The target is a DUF6916 domain-containing protein from Pseudomonas.

Target sequence: MTIESLLPLVGSCFVSQTSHGSMPLYLYSVEALDRRGLPEHFAAPLSLIFSGSTQQMMSQDNYLLEHAEIGSLKLFLVPVVAPGTAPRDSAHYYQALLS

Starting minibinder sequence: SEPLEIVVVYGEVEDEDKAEEEVMDAVEKWAEENGYEVVDKVGEQELPGNRYSEIFYLRKKGTEKIILFRIIYPIKNQ

Here is the predicted structure of the unmutated complex.
Amino acid sequence: MTIESLLPLVGSCFVSQTSHGSMPLYLYSVEALDRRGLPEHFAAPLSLIFSGSTQQMMSQDNYLLEHAEIGSLKLFLVPVVAPGTAPRDSAHYYQALLS
Amino acid sequence: SEPLEIVVVYGEVEDEDKAEEEVMDAVEKWAEENGYEVVDKVGEQELPGNRYSEIFYLRKKGTEKIILFRIIYPIKNQ
């Protein structure tokens, strides 16, 4: 998956199914990590930030996410502090890495 | 291809001034023990609960294979 294919999906909903029900997550941002000297044939990994409800914190784990445009993705989500650009106390945030 | 990310939860670090050296030593030790070499640090994130996350590229020795290595640790003092 490429940054060019993901950037248009910023703001769109990815639904995680958990034991507590359906958990909507919204793609907040996509950034490429610095290559730092990776071999030329390796694409830079991507950092995705998702926003989710303040009603429940998702724990650090692997999740199966469903998206209307791209189908199913299995992502390891790590809770992170809200980005500096985010409104205060508006959501919980999570980071996923793709390579 | 599927991302290869390894996540290690490390112990408490006493303060931020010493965190960089202590964490780097831990990453280098893990890499050596598992047949990798450290390429570079490529990310860091503040986590809830006064914890930090750092992300490294590691290369498997003798190959071109790269993994993403995330180390998560609490800080006792901010």

All structures, and all verdicts on whether binding rises, falls or holds, are computed rather than measured.

## Variant 1: Glu2Asp + Glu64Lys

The predicted grip of the Glu2Asp + Glu64Lys variant on the target neither tightens nor loosens, so the starting design remains the baseline. Binder position 2 grazes target Ser99 with either acid. Lys64 gives up the glutamate's hydrogen bond to target His41 and only brushes Pro39 and Phe42, suggesting that this bond contributes little.

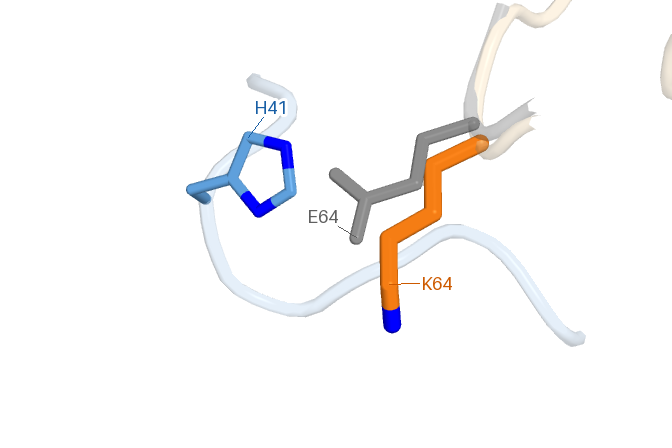
Glu64Lys beside target His41, with the old side chain in gray, the new one in orange and the target in blue. Here and below, any dashes link polar atoms that lie close in one sampled model; the discussion ignores those that don't recur across predictions.

## Variant 2: Val39Glu

Next to the baseline, the Val39Glu variant is predicted to bind about equally well. The valine, in the binder's second strand, skims target Arg36. Glutamate could in principle pair with that arginine but makes no lasting target contact, although binder Lys41 gains a backbone hydrogen bond to Arg36. The baseline stands.

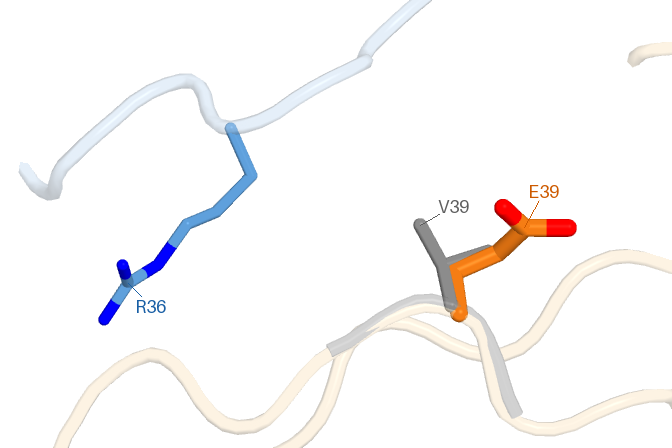
Val39Glu and target Arg36.

## Variant 3: Glu64Asn

The Glu64Asn variant does essentially nothing to computed binding and is not kept. This binder loop position again loses its hydrogen bond to target His41, leaving slight contact with Pro39 and Phe42. With no accompanying mutation, the bond looks dispensable.

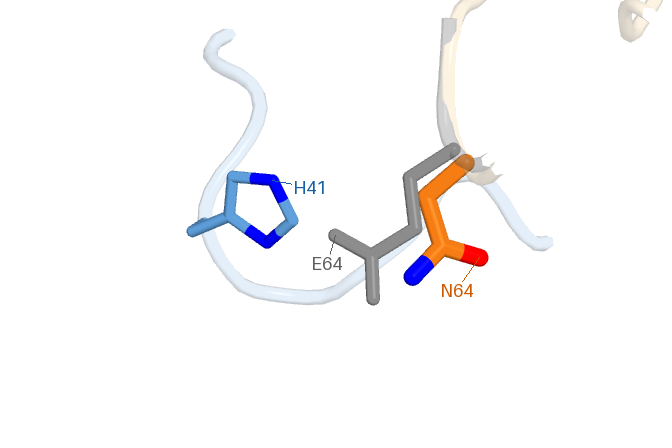
Glu64Asn and target His41.

## Variant 4: Lys41Arg + Glu64Lys

The Lys41Arg + Glu64Lys variant, built from the baseline, is predicted to be a far weaker binder. Neither new side chain holds a target contact, whereas binder Lys41 had grazed target Arg36. Binder Tyr57 also loses its packing against Arg36, while Val39 gains contact with target Gly37. Lys64 was tolerated earlier, so suspicion falls on Arg41 or the combination, perhaps through disturbance of the target's Arg36 loop. Both mutations are dropped.

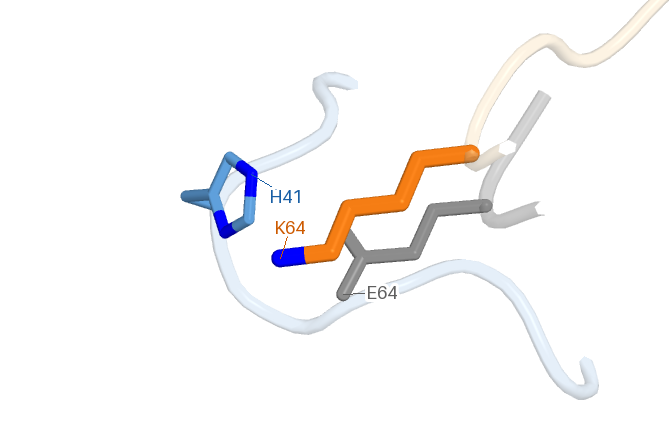
Glu64Lys and target His41.

## Variant 5: Tyr57His + Arg70Tyr

The modelled grip of the Tyr57His + Arg70Tyr variant loosens drastically, and it cannot be placed reliably on the target. In the baseline, which is retained, Tyr57 on the third strand hydrogen-bonds to the backbone of target Asp34 and lies against Arg35, Arg36, Leu38 and Pro45. Binder Arg70, on the fourth strand, rests on target Val78 and hydrogen-bonds to Gln95. This variant cannot apportion the loss between the mutations.

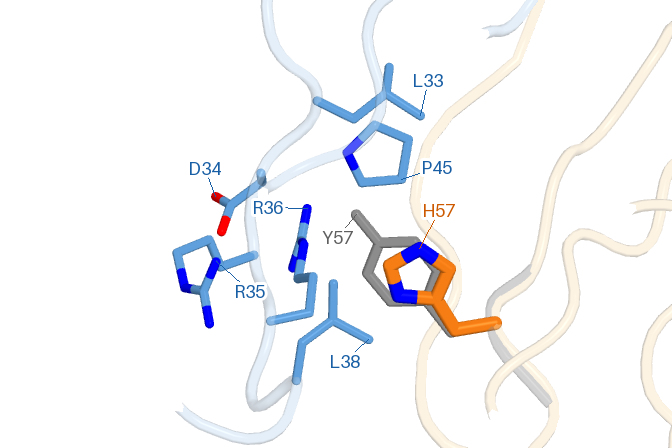
Tyr57His, laid onto the earlier design's pose, with target Leu33, Asp34, Arg35, Arg36, Leu38 and Pro45.

## Variant 6: Leu4Lys

Compared with the baseline, the Leu4Lys variant is expected to bind about as well. Both side chains, in the binder's N-terminal loop, only skirt target Ser99, which probably explains why a charge is tolerated. Binder Glu64 gains packing against target His41 without evident benefit. Leu4 stays.

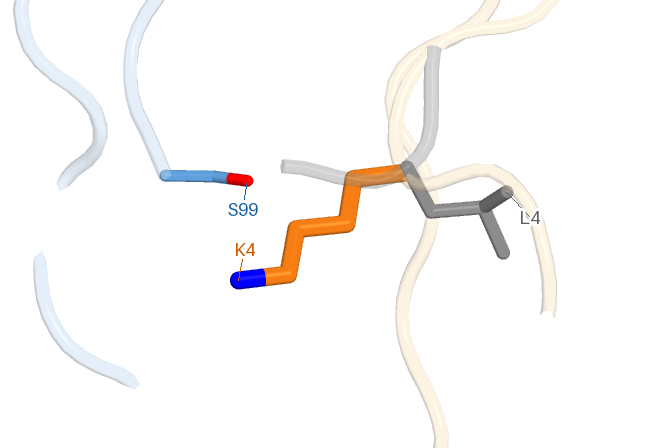
Leu4Lys and target Ser99.

## Variant 7: Val8Thr + Gln45Ile

The Val8Thr + Gln45Ile variant improves predicted binding and becomes the baseline. Binder position 8 has no persistent target contact before or after. Ile45, in the second strand, meets target Val80 and Gln95 as the glutamine did, but offers a nonpolar surface that plausibly suits the valine better, and β-branched residues favor strands.

Elsewhere, binder Ser1 settles against target Ala43, and Glu2 gains packing and a main-chain hydrogen bond with target His41, while binder Val7 leaves target Phe76. Neither mutation is tested alone, so the credit belongs to the pair.

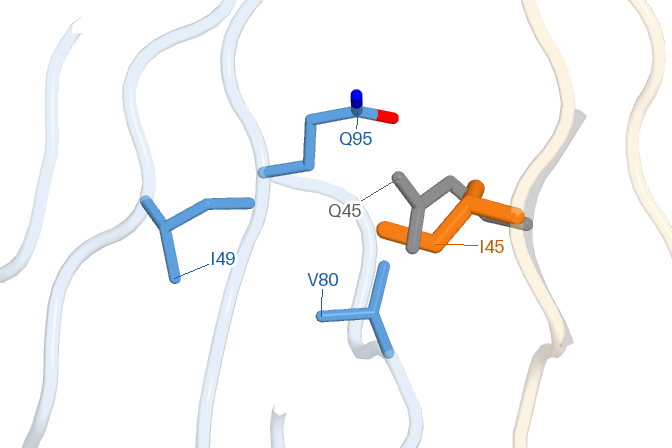
Gln45Ile with target Ile49, Val80 and Gln95.

## Variant 8: Arg70Trp

Made from the new baseline, the Arg70Trp variant is the weaker binder in the prediction and is discarded. Arg70 here hydrogen-bonds to target Gln95 and leans on Leu97. Tryptophan loses that bond but spreads across target Phe76, Val78, Gln95, Ala96 and Leu97. Binder Thr8 also reaches target Phe76 and binder Arg51 bonds to target Gln60, while Ile45 loses contact with Gln95. The broader contact does not pay, possibly because a rigid ring fits less well than a flexible chain.

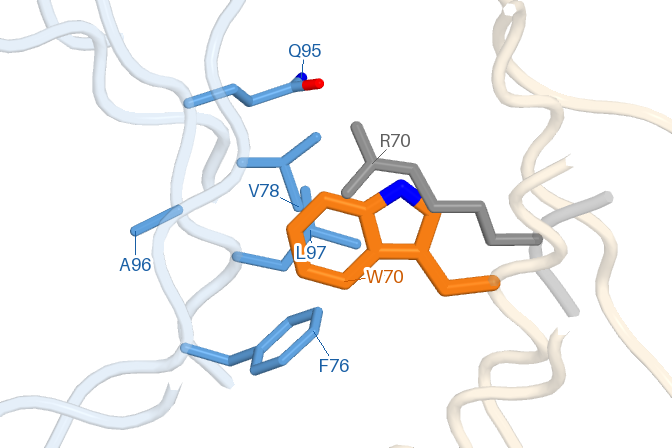
Arg70Trp with target Phe76, Val78, Gln95, Ala96 and Leu97.

## Variant 9: Tyr57Arg + Glu64Ser

The computed grip of the Tyr57Arg + Glu64Ser variant loosens greatly, and the baseline is unchanged. Arg57 only grazes target Asp34 and Pro45, losing the tyrosine's hydrogen bond and broad packing. Position 64 is marginal before and after. The binder shifts, its Val42 meeting target Leu33 while its N-terminus leaves target His41 and Ala43. Given the earlier tolerance at 64, Arg57 is the likelier cause, perhaps because its charge is unwelcome near target Arg35 and Arg36.

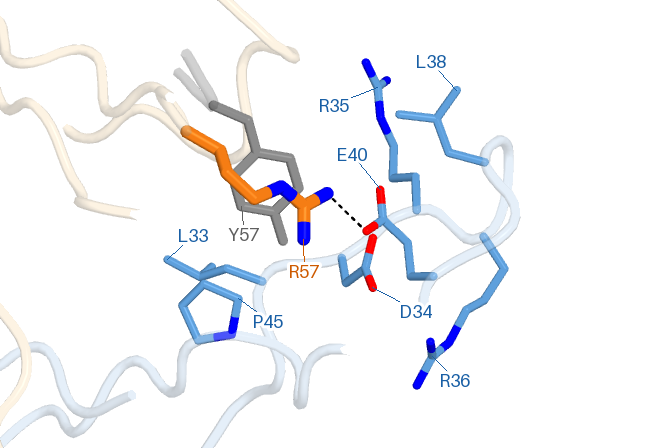
Tyr57Arg with target Leu33, Asp34, Arg35, Arg36, Leu38, Glu40 and Pro45.

## Variant 10: Glu64Ala

Next to the baseline, the Glu64Ala variant shows about equal predicted binding and is not adopted. Glu64 now merely brushes target Pro39, His41 and Phe42, and alanine retains a faint contact with Phe42. Most of this side chain appears expendable.

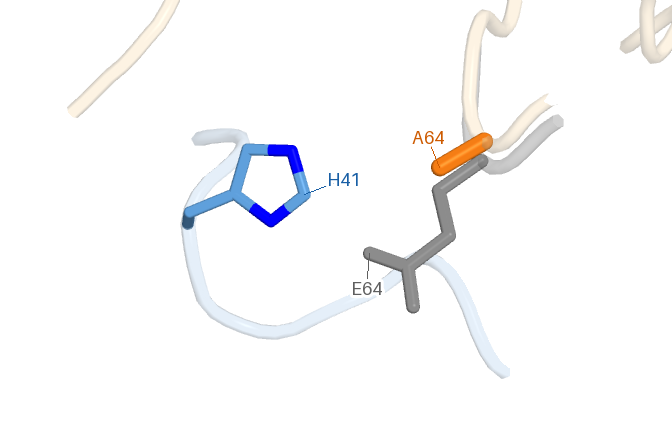
Glu64Ala and target His41.

## Variant 11: Tyr57Glu

The Tyr57Glu variant sharply reduces computed binding and is set aside. Of the tyrosine's partners, glutamate keeps only target Pro45. Binder Val39 and Val42 find new contacts with the same target loop, but the binder's N-terminus releases target His41 and Ala43. An acid does not stand in for tyrosine even near the target's arginines, implying that the site needs the ring's surface and the hydroxyl's reach more than either charge.

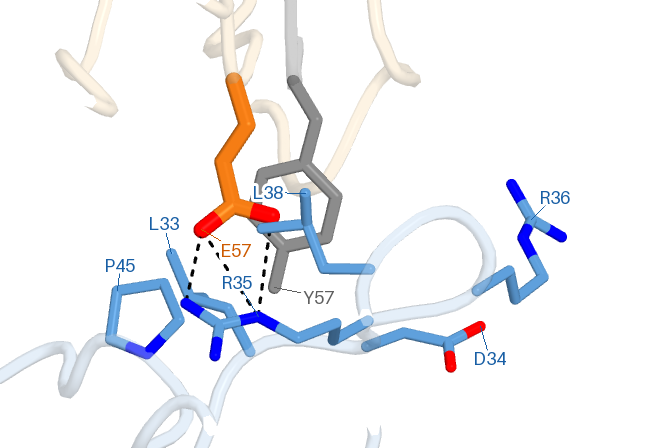
Tyr57Glu with target Leu33, Asp34, Arg35, Arg36, Leu38 and Pro45.

## Variant 12: Leu68Phe

Derived from the baseline, the Leu68Phe variant is modelled as a much weaker binder. Leu68, in the fourth strand, nestles among target Leu33, Pro45 and Leu97, whereas phenylalanine contacts only Pro45. Binder Ser1, Glu2 and Leu4 also lose their packing with target Ala43, Phe42 and Leu38, respectively. The ring is probably too bulky or too flat for this hydrophobic site, and leucine is retained.

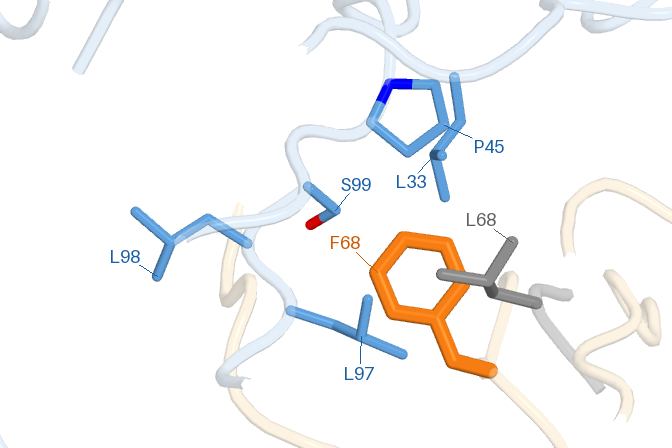
Leu68Phe with target Leu33, Pro45, Leu97, Leu98 and Ser99.

## Variant 13: Lys65Val

The predicted grip of the Lys65Val variant is essentially that of the baseline, which stands. The lysine sits in a binder loop just within reach of target Phe42, and the shorter valine makes no regular contact. There seems to be little to lose here.

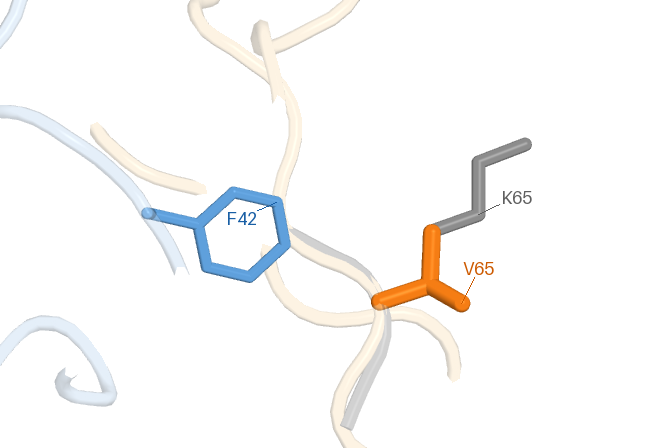
Lys65Val and target Phe42.

## Variant 14: Arg70Tyr

Against the baseline, the Arg70Tyr variant is predicted to bind far worse and is dropped. Where arginine engages target Gln95 and Leu97, tyrosine yields no trustworthy binding mode. This mutation could therefore account for the result of variant 5, leaving the effect of His57 unknown. The larger tryptophan does less harm, so size alone is not the explanation.

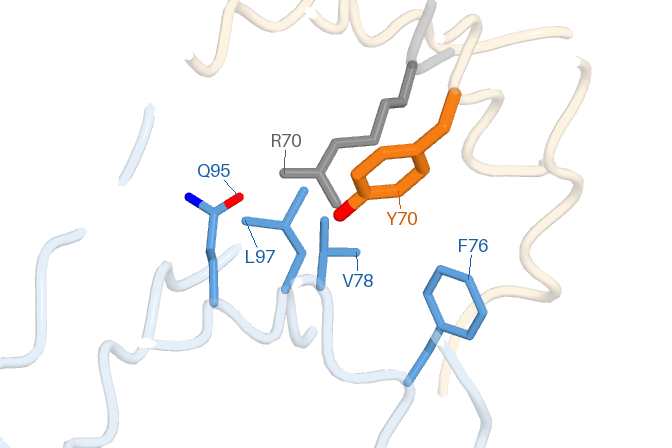
Arg70Tyr with target Phe76, Val78, Gln95 and Leu97.

## Variant 15: Pro48Val

The Pro48Val variant improves computed binding and is carried forward as the baseline. In the loop after the binder's second strand, valine preserves the proline's packing with target Pro79 and Val80, adds Met57, and forms a main-chain hydrogen bond with Pro79. Proline lacks an amide hydrogen, so replacing it plausibly extends the backbone pairing already present between binder Glu46 and target Val81.

Binder Arg51 also gains a hydrogen bond to target Gln60. Binder Arg70 loses its bond to target Gln95, which suggests that this bond is not essential.

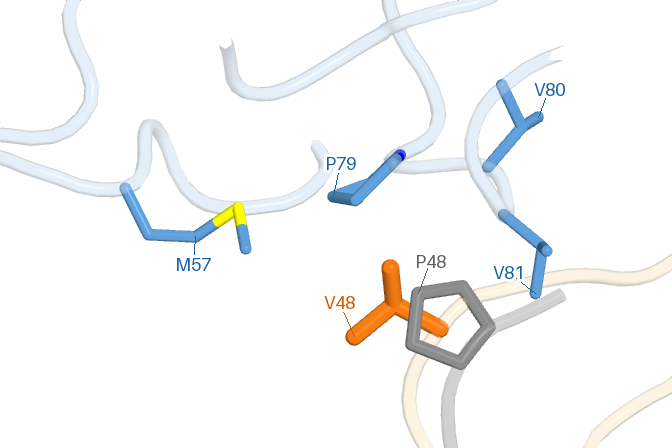
Pro48Val with target Met57, Pro79, Val80 and Val81.

## Variant 16: Glu2Lys

Built from the updated baseline, the Glu2Lys variant is predicted to be neither stronger nor weaker, and is not kept. Both residues lie against target His41 and Phe42 and share a main-chain hydrogen bond with His41. These contacts need no particular charge, which likely explains the tolerance.

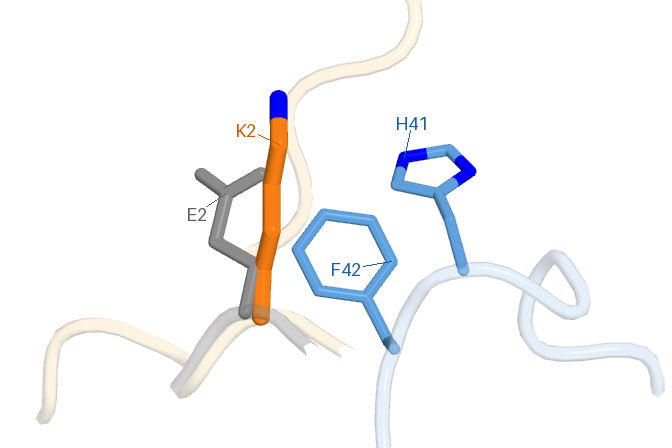
Glu2Lys with target His41 and Phe42.

## Variant 17: Tyr10Asp + Ile45Lys

The modelled grip of the Tyr10Asp + Ile45Lys variant loosens severely, so the baseline holds. Tyr10, in the binder's first strand, hydrogen-bonds to target Gln60, which the short aspartate scarcely reaches. Lys45 abandons the isoleucine's contacts with target Val80 and Gln95, consistent with a charge being ill suited there. Binder Val42 trades target Arg36 for Leu33, and new contacts with target Leu98 and Val78 do not compensate. Either mutation, or both, may be responsible.

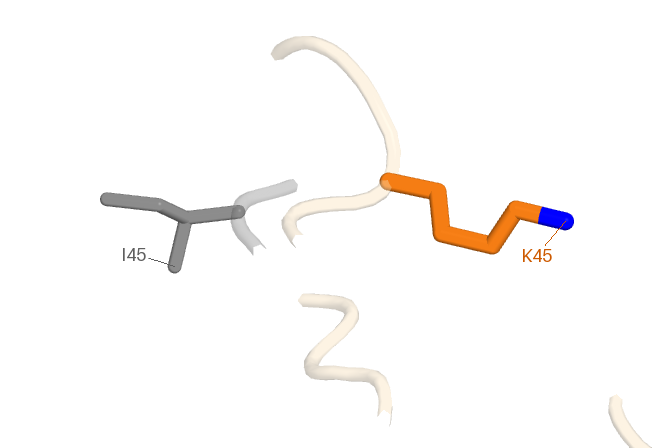
Ile45Lys, with the old binder laid onto the new pose and no target residue close enough to be drawn.

## Variant 18: Ile55Val

Next to the baseline, the Ile55Val variant is expected to bind about equally well. Ile55, in the third strand, presses against target Leu97, while valine only skims Leu33 and Leu97. The lost methylene apparently matters little, though isoleucine stays.

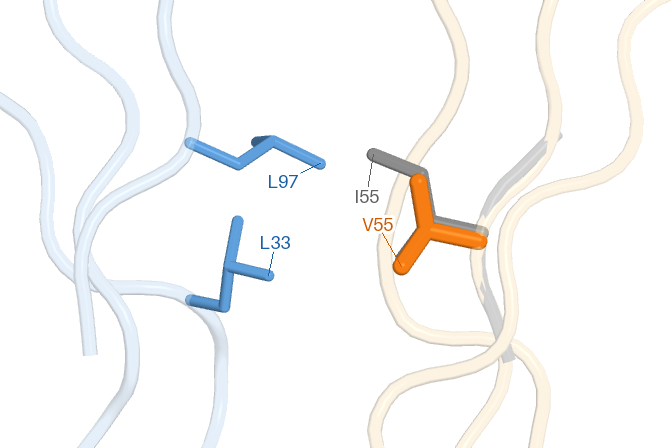
Ile55Val with target Leu33 and Leu97.

## Variant 19: Asp40Ser

The Asp40Ser variant leaves computed binding essentially unchanged and is not adopted. Serine, in the second strand, still lies against target Arg36 but forfeits the aspartate's salt bridge. Binder Lys41 gains a backbone hydrogen bond to Arg36, and binder Ile66 gains packing with target Pro39. These may offset the loss, or the salt bridge may be worth little.

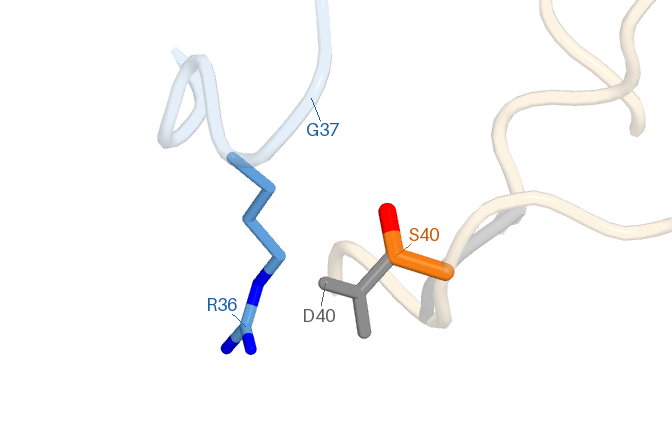
Asp40Ser with target Arg36 and Gly37.

## The final design and the target's preferences

The best design carries Val8Thr + Gln45Ile + Pro48Val. It is predicted to bind far better than the start, with a confidently modelled interface.

Final sequence: SEPLEIVTVYGEVEDEDKAEEEVMDAVEKWAEENGYEVVDKVGEIELVGNRYSEIFYLRKKGTEKIILFRIIYPIKNQ

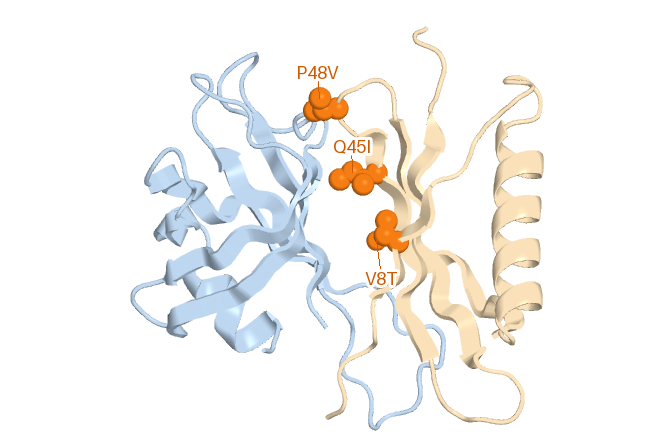
The final complex, with the target in pale blue, the binder in pale orange and side chains that differ from the start as orange spheres.

The predictions favor tyrosine at binder position 57, bonded to the backbone of target Asp34 and lying along Arg35, Arg36, Leu38 and Pro45. Nearby, they favor leucine at 68, fitted among target Leu33, Pro45 and Leu97. Along target residues 79 to 81, they favor main-chain pairing with nonpolar, β-branched side chains: valine at binder position 48 and, on evidence from paired mutations only, isoleucine at 45. Arginine is preferred at 70, beside target Phe76 and Leu97, and Tyr10 is worth keeping for its reach to target Gln60, although its contribution is not isolated.

The calculations argue against charges at binder position 57, phenylalanine at 68, and tyrosine or tryptophan at 70. Arg41, Asp10 and Lys45 are suspect, each appearing only in an unfavorable pair. Binder positions 2, 4, 39, 40, 55, 64 and 65 tolerate the substitutions tried, without predicted gain.